Target, a TfoX N-terminal domain-containing protein from Actinomycetes: MTAPDSDARALLASRIRALLTTQPNVRERTMFGGVSFMVDERMAVAAGRDGDLLVRTNPDDYQAHLERGAVQAEMGNNRPMGRGWLKVPAAALASESELGFWLEIGLQSGSLRD

Starting binder, a nanobody: QVQLVETGGGLVQAGGSLRLSCAASGRTSRLKYMAWFRQAPGTEREFVALIFLFGITIYADSVKGRFVISRDNDKNMAYLQMNSLKSEDTAIYYCGASENRRGPLLTRVEGYDYWGQGTQVTVSS

Here is the predicted structure of the unmutated complex.
Amino acid sequence: MTAPDSDARALLASRIRALLTTQPNVRERTMFGGVSFMVDERMAVAAGRDGDLLVRTNPDDYQAHLERGAVQAEMGNNRPMGRGWLKVPAAALASESELGFWLEIGLQSGSLRD
Amino acid sequence: QVQLVETGGGLVQAGGSLRLSCAASGRTSRLKYMAWFRQAPGTEREFVALIFLFGITIYADSVKGRFVISRDNDKNMAYLQMNSLKSEDTAIYYCGASENRRGPLLTRVEGYDYWGQGTQVTVSS
């Protein structure tokens, strides 16, 4: 029997990997229970077990991204991760352009700022 | 504040190739993504391809595998390599650019802050 959470994480990670193949400073880091994509040694995005995307963001943009379909990122026991992190529900990642939008946010926030 | 100028359009036989260029000038430091759209007579302007500042690319299904978008950030240029051209690719091609402040509507014209004047591509059979 296929567990929905494990399939969803793997599928999202595969989509992320495909879009990031040309990014020289992005490294995939597979940890027990998760798949993270690092830029300049900082996590930019991560594929979650429900097919949700964890995205690093500039705190100044946090509220705007909530209005665009992201939600507060949480740790275990529903602890908030702070305004530097967003969760993007799987439903908001259906198209490649939607996924690409959030990946760009994570990459921009994980790299050196202009 | 930003001007976009497309070049490279022209007449080409079906199966042929063309390379379009888009030069951005002015206050370009805040541009985050650039895109190509196209419009045939009597139709709405439709998405072709986009490229983000960090190089992520997105294509319309109708051009996947045939078109390649690229950019040179140092020169503020975007390019569209169009291969295996078909008569249905005939259109005016427009370059668009965005500061990424309009949300995830990147395949719609409303997602773009600046537009060029367009360049005609005509594919003859």

The site is mostly helical. The nanobody's CDR2 loop lies against target L19, L20, Q23 and the stretch from E96 to Q108, while CDR3 reaches target R68 and F101. Numbering is sequential along each chain, rather than by an antibody scheme.

However plausible, all the structures and binding effects here are computed, not measured. Substitutions are always in the binder, and each variant is compared with the parent, the best design so far.

## Variant 1

G55 in CDR2 grazes target T22 and Q23, and R101 in CDR3 makes a backbone hydrogen bond to target R68. Is the predicted effect of G55→V/R101→E on affinity positive, negative, or null?

Result: Strongly negative. No reliable pose emerges. Valine may crowd the space that glycine leaves, or glutamate may be repelled by nearby acidic target residues, but the two cannot be separated.

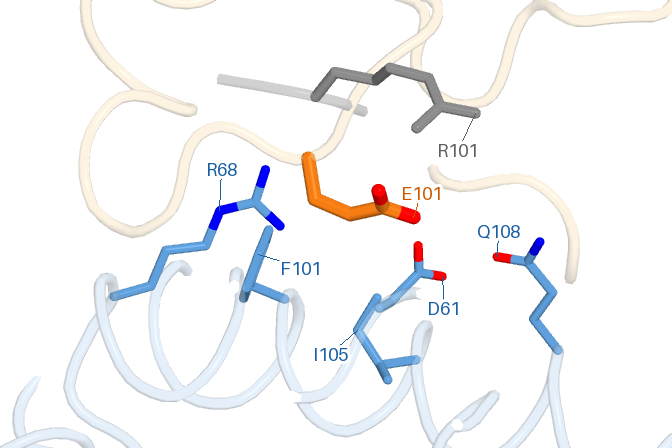
R101→E overlaid on the parent's pose near target R68 and F101, with the old side chain gray, the new one orange and target residues blue. In every panel, a dashed line is a polar contact in that particular model; the discussion ignores those that don't recur across predictions.

## Variant 2

In CDR2, F52 rests on target G100, F101 and E104, and L53 brushes target E104. What happens to predicted binding with F52→I/L53→I?

Result: It gets much weaker, and the complex cannot be modelled with confidence. A flat ring may suit the helix surface exposed by target G100 better than branched isoleucine does, though either substitution could be responsible.

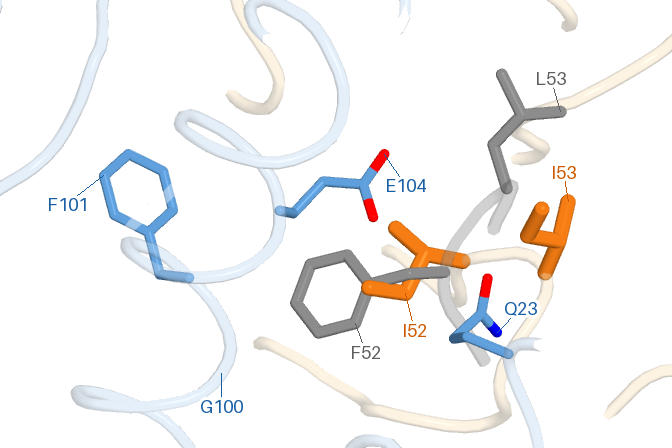
F52→I/L53→I with target G100, F101 and E104.

## Variant 3

N100 in CDR3 only skims target R68, F101 and I105. True or false: N100→V is predicted to favor binding.

Result: False; binding is about the same. Valine makes no lasting target contact, so this position probably contributes little directly.

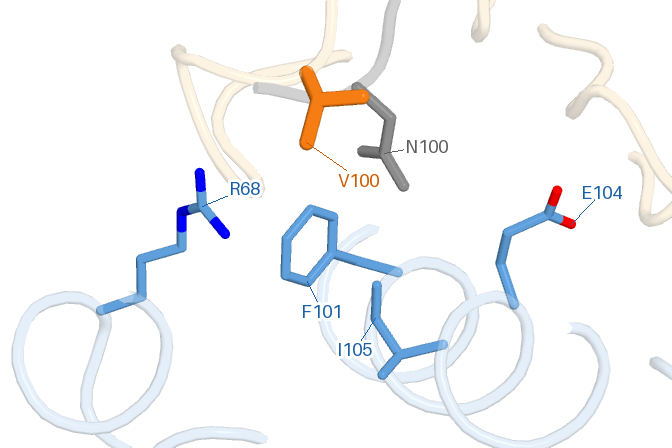
N100→V with target R68, F101 and I105.

## Variant 4

F52 still covers target G100, F101 and E104, with L53 just reaching target E104. Is predicted binding better after F52→R/L53→Y, or not?

Result: Not; it is far worse, with no dependable pose. Arginine may be a poor match for a largely nonpolar patch, but the bulkier residue at 53 could also be at fault.

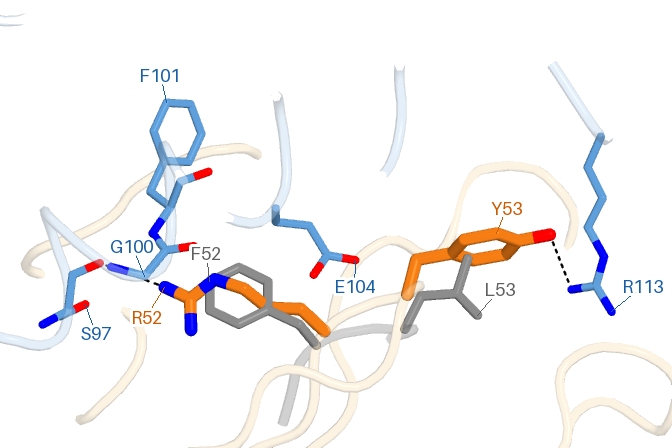
F52→R/L53→Y with target G100, F101 and E104.

## Variant 5

R101 holds target R68 through a backbone hydrogen bond. Is the computed effect of R101→Y on affinity positive, negative, or null?

Result: Positive, and this becomes the parent. Tyrosine lies against target E98 and F101, and binder G103 gains a backbone hydrogen bond to target S97. An aromatic ring probably suits target F101, and removing a positive charge near target R68 may help.

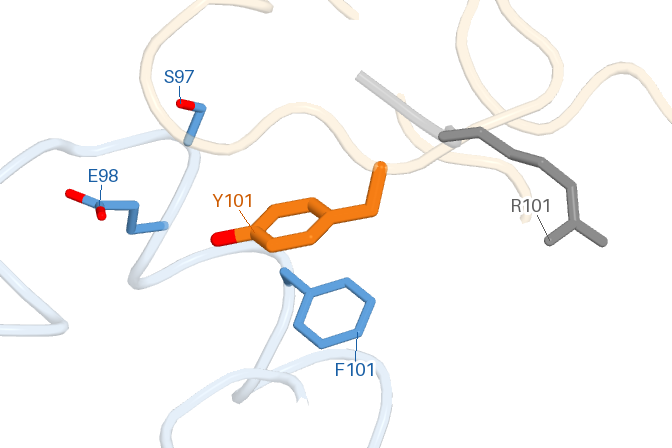
R101→Y with target S97, E98 and F101, the old binder overlaid on the new pose.

## Variant 6

Neither L105 nor T107 in CDR3 has a steady target contact. What happens to predicted binding if we go with L105→Y/T107→P?

Result: It improves, and both substitutions are carried forward. Proline sits against target S97, while tyrosine grazes target S95 and S97. Backbone hydrogen bonds form from binder F54 to target Q23 and from binder Y101 to target R68, though the one from binder G103 is lost. Proline may brace the loop, but its share of the gain is not isolated.

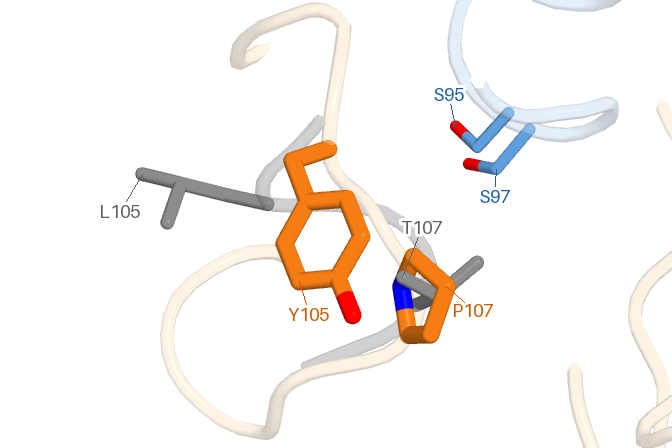
L105→Y/T107→P with target S95 and S97, the old binder overlaid on the new pose.

## Variant 7

R102 in CDR3 makes only glancing contact with target R68. True or false: relative to the parent, R102→Y is expected to favor binding.

Result: False; binding is essentially unaffected. Tyrosine touches target R68 just as lightly, so the side chain is probably too peripheral to matter much.

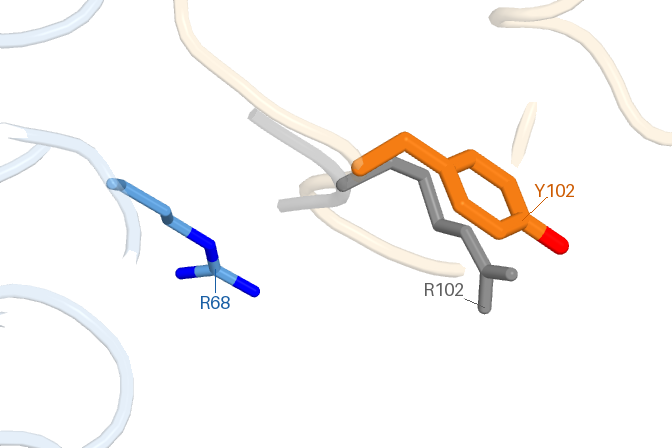
R102→Y with target R68.

## Variant 8

R102 brushes target R68, and its neighbor G103 brushes target R68 and F101. Is modelled binding better after R102→Y/G103→E, or not?

Result: Not; it is worse. Glutamate meets target F101, but binder P104 loses its contact with target R68 and its backbone hydrogen bond to target S97. Since R102→Y alone is neutral, suspicion falls on the glutamate, whose charge may be unwelcome near target E98.

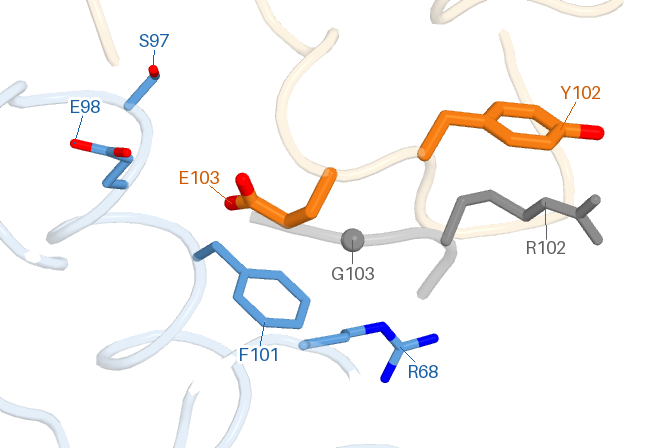
R102→Y/G103→E with target R68, S97, E98 and F101.

## Variant 9

P107 sits against target S97. Is the predicted effect of P107→L on affinity positive, negative, or null?

Result: Strongly negative. Leucine still reaches target S97, but binder Y101 loses its hydrogen bonds to target R68 and E104. Losses so far along the loop suggest that proline's rigid ring holds CDR3 in shape.

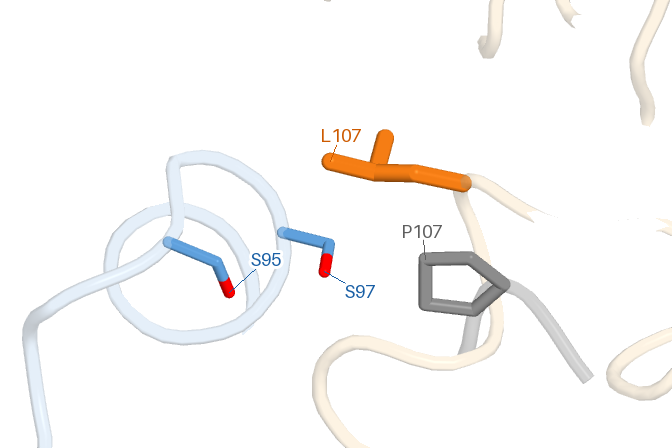
P107→L with target S95 and S97.

## Variant 10

F54 in CDR2 lies against target E104, L107 and Q108, with backbone hydrogen bonds to target Q23 and E104. G103 skims target R68 and F101. What happens to computed binding with F54→L/G103→P?

Result: Little changes. Leucine keeps the contacts of F54, and proline settles against target R68 and F101, while binder Y101 loses its hydrogen bonds to target R68 and E104. The gains and losses may cancel.

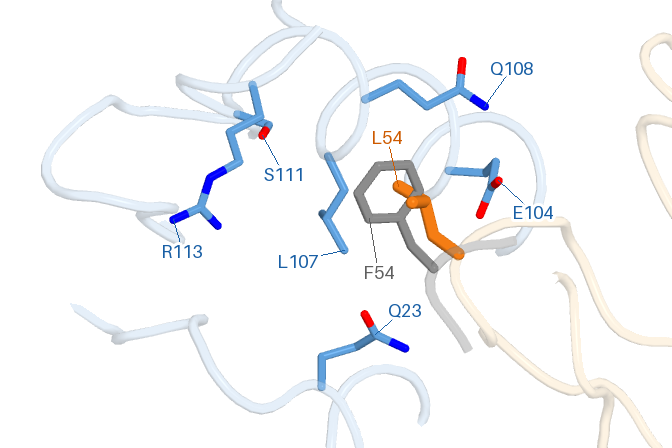
F54→L with target Q23, E104, L107 and Q108.

## Variant 11

K32 in CDR1 just reaches target E104. True or false: K32→R is predicted to favor binding.

Result: False; binding stays about level. Arginine grazes target E104 and Q108 without forming a salt bridge, so it appears to offer nothing beyond lysine.

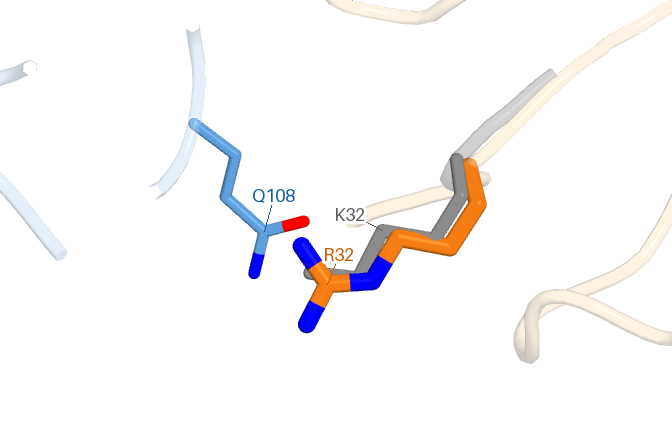
K32→R with target Q108.

## Variant 12

In the current parent, L53 makes a backbone hydrogen bond to target E104. Is predicted binding better after L53→R, or not?

Result: Not; it is much worse. That bond survives, but binder F54 loses its hold on target Q23 and L107, and binder I56 leaves target L20. Leucine probably supports the shape of CDR2, and a positive charge near target E104 does not compensate.

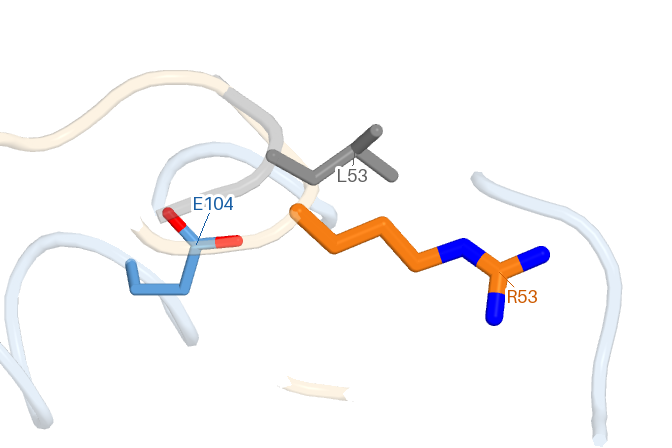
L53→R with target E104.

## Variant 13

Y101 now lies against target F101, E104, I105 and Q108. It hydrogen-bonds to target E104 and, through its backbone, to target R68. Is the modelled effect of Y101→W on affinity positive, negative, or null?

Result: Roughly null. Tryptophan keeps these contacts except for the target Q108 contact and the hydrogen bond to target E104. A broad aromatic face seems to matter more than the hydroxyl.

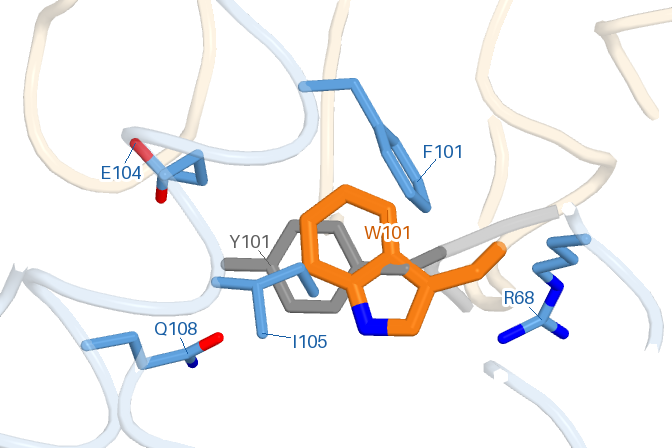
Y101→W with target R68, F101, E104, I105 and Q108.

## Variant 14

G55 lightly touches target T22 and Q23. What happens to predicted binding if we go with G55→D?

Result: It gets far weaker. Aspartate also brushes target E104, bringing like charges together, and binder P104 and L106 lose their backbone hydrogen bonds to target S97. Taken with the earlier valine variant, this suggests that the turn needs glycine's small size or backbone freedom.

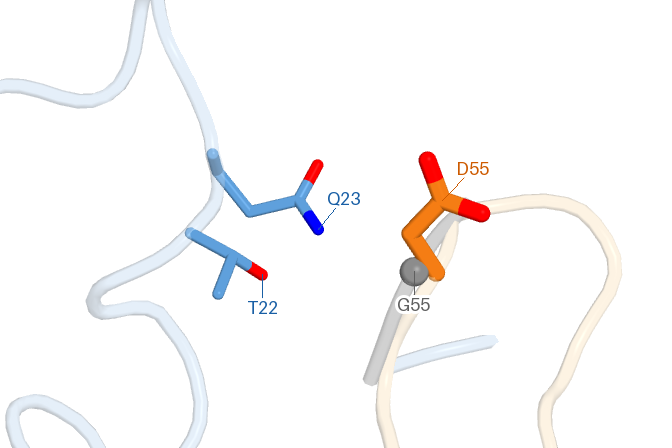
G55→D with target T22 and Q23.

## Variant 15

Y101 spans target F101, E104, I105 and Q108, with hydrogen bonds to target R68 and E104. True or false: Y101→L is expected to favor binding.

Result: False; it disfavors binding. Leucine retains only the backbone bond to target R68 and packing against target E104. Unlike tyrosine and tryptophan, it seems too small to cover target F101 and I105.

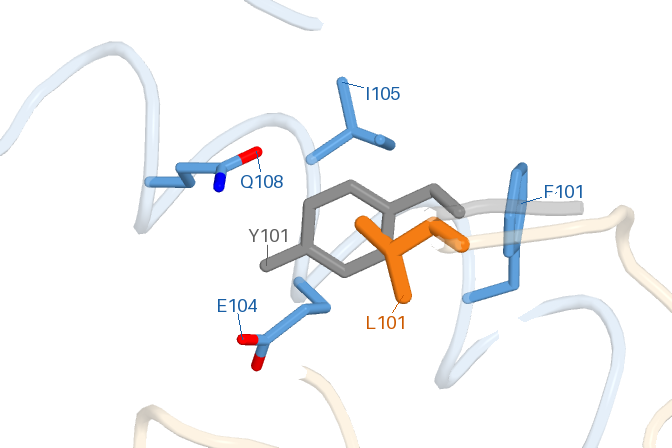
Y101→L with target F101, E104, I105 and Q108.

## Variant 16

F54 rests on target E104, L107 and Q108, and its backbone bonds to target Q23 and E104. Is computed binding better after F54→L alone, or not?

Result: Not better; about unchanged. Leucine preserves all these contacts, although binder I56 slips off target L107. The aromatic ring appears dispensable here.

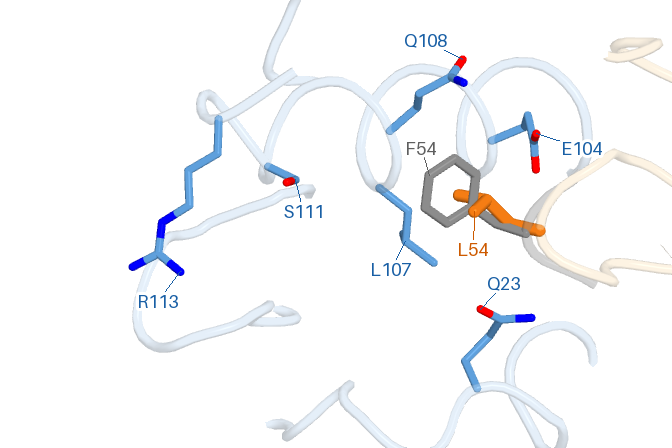
F54→L with target Q23, E104, L107 and Q108.

## Variant 17

I56 in CDR2 nestles against target L20, L103, E104 and L107. Is the predicted effect of I56→R on affinity positive, negative, or null?

Result: Strongly negative, with no credible pose. The three target leucines form a hydrophobic patch, where burying a long, charged side chain is probably costly.

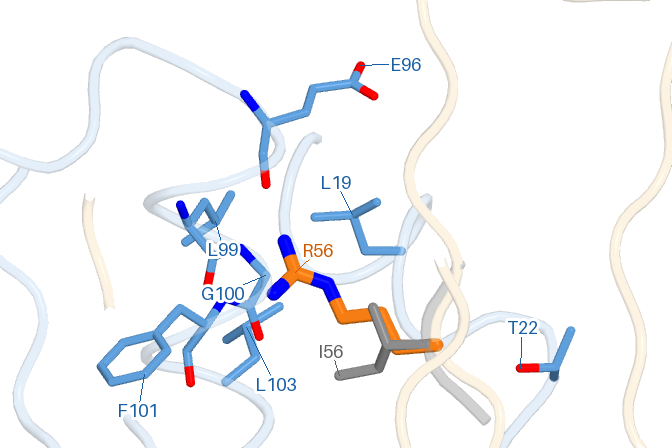
I56→R overlaid on the parent's pose near target L19, G100 and L103.

## Variant 18

F54 contacts target Q23, E104, L107 and Q108, while N100 now has no steady target contact. What happens to modelled binding with F54→T/N100→E?

Result: It improves, giving a new parent. Threonine keeps the packing and both backbone bonds, and adds a hydrogen bond to target E104. Binder Y105 gains contact with target E98, while binder Y101 leaves target Q108. The added bond is a plausible cause, since E100 has no lasting target contact, but neither substitution is tested alone.

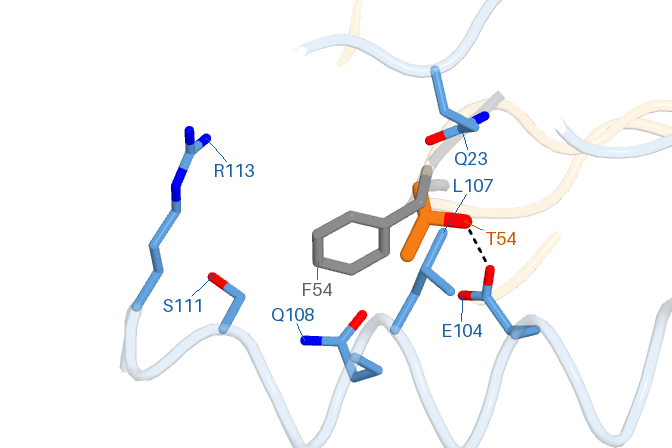
F54→T with target Q23, E104, L107 and Q108.

## Variant 19

L53 makes a backbone hydrogen bond to target E104. P104 in CDR3 lies against target R68, E98 and F101, with a backbone bond to target S97. True or false: L53→I/P104→F is predicted to favor binding.

Result: False; binding weakens. Isoleucine merely grazes target E104 and Q108, and phenylalanine keeps only target R68. Backbone bonds from binder T54 to target E104 and from binder L106 to target S97 also go, despite a new salt bridge between binder K64 and target E96. Either substitution may distort its loop.

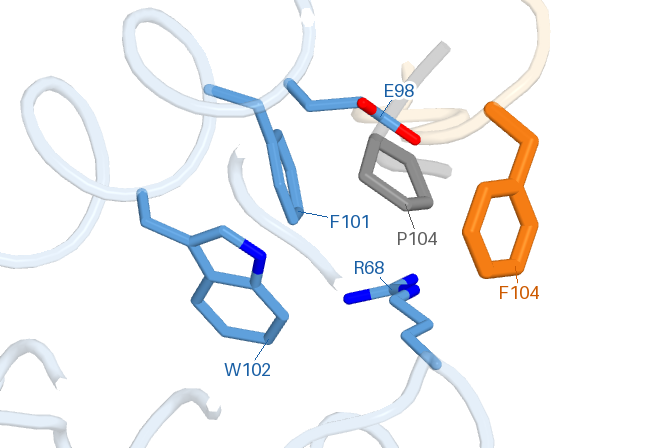
P104→F with target R68, E98, F101 and W102.

## What this target wants

The best design is variant 18, which carries F54→T/N100→E/R101→Y/L105→Y/T107→P. It has a confidently modelled interface and is predicted to bind far better than the start.

Final sequence: QVQLVETGGGLVQAGGSLRLSCAASGRTSRLKYMAWFRQAPGTEREFVALIFLTGITIYADSVKGRFVISRDNDKNMAYLQMNSLKSEDTAIYYCGASEEYRGPYLPRVEGYDYWGQGTQVTVSS

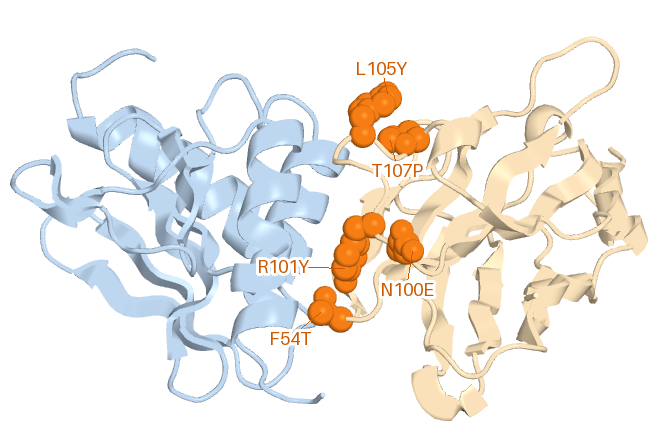
The final complex, with the target pale blue, the binder pale orange and side chains that differ from the start as orange spheres.

In CDR2, the predictions favor a hydrophobic side chain at 56, against target L20, L103 and L107. They favor keeping L53 and G55, and probably F52 over target G100 and F101, although F52 is never changed alone. Position 54 keeps its backbone bonds to target Q23 and E104 with phenylalanine, leucine or threonine, and threonine adds a further hydrogen bond.

In CDR3, they favor tyrosine or tryptophan at 101, against target F101, E104 and I105, and proline at 107, beside target S97. P104 also seems worth keeping for its packing and its backbone bond to target S97. Binder positions 32, 100 and 102 appear tolerant of the changes tried.

The predictions argue against arginine at 53 or 56, aspartate at 55, leucine at 101 or 107, and probably glutamate at 103. A substitution that keeps its own contact can still be costly when contacts elsewhere in its loop give way.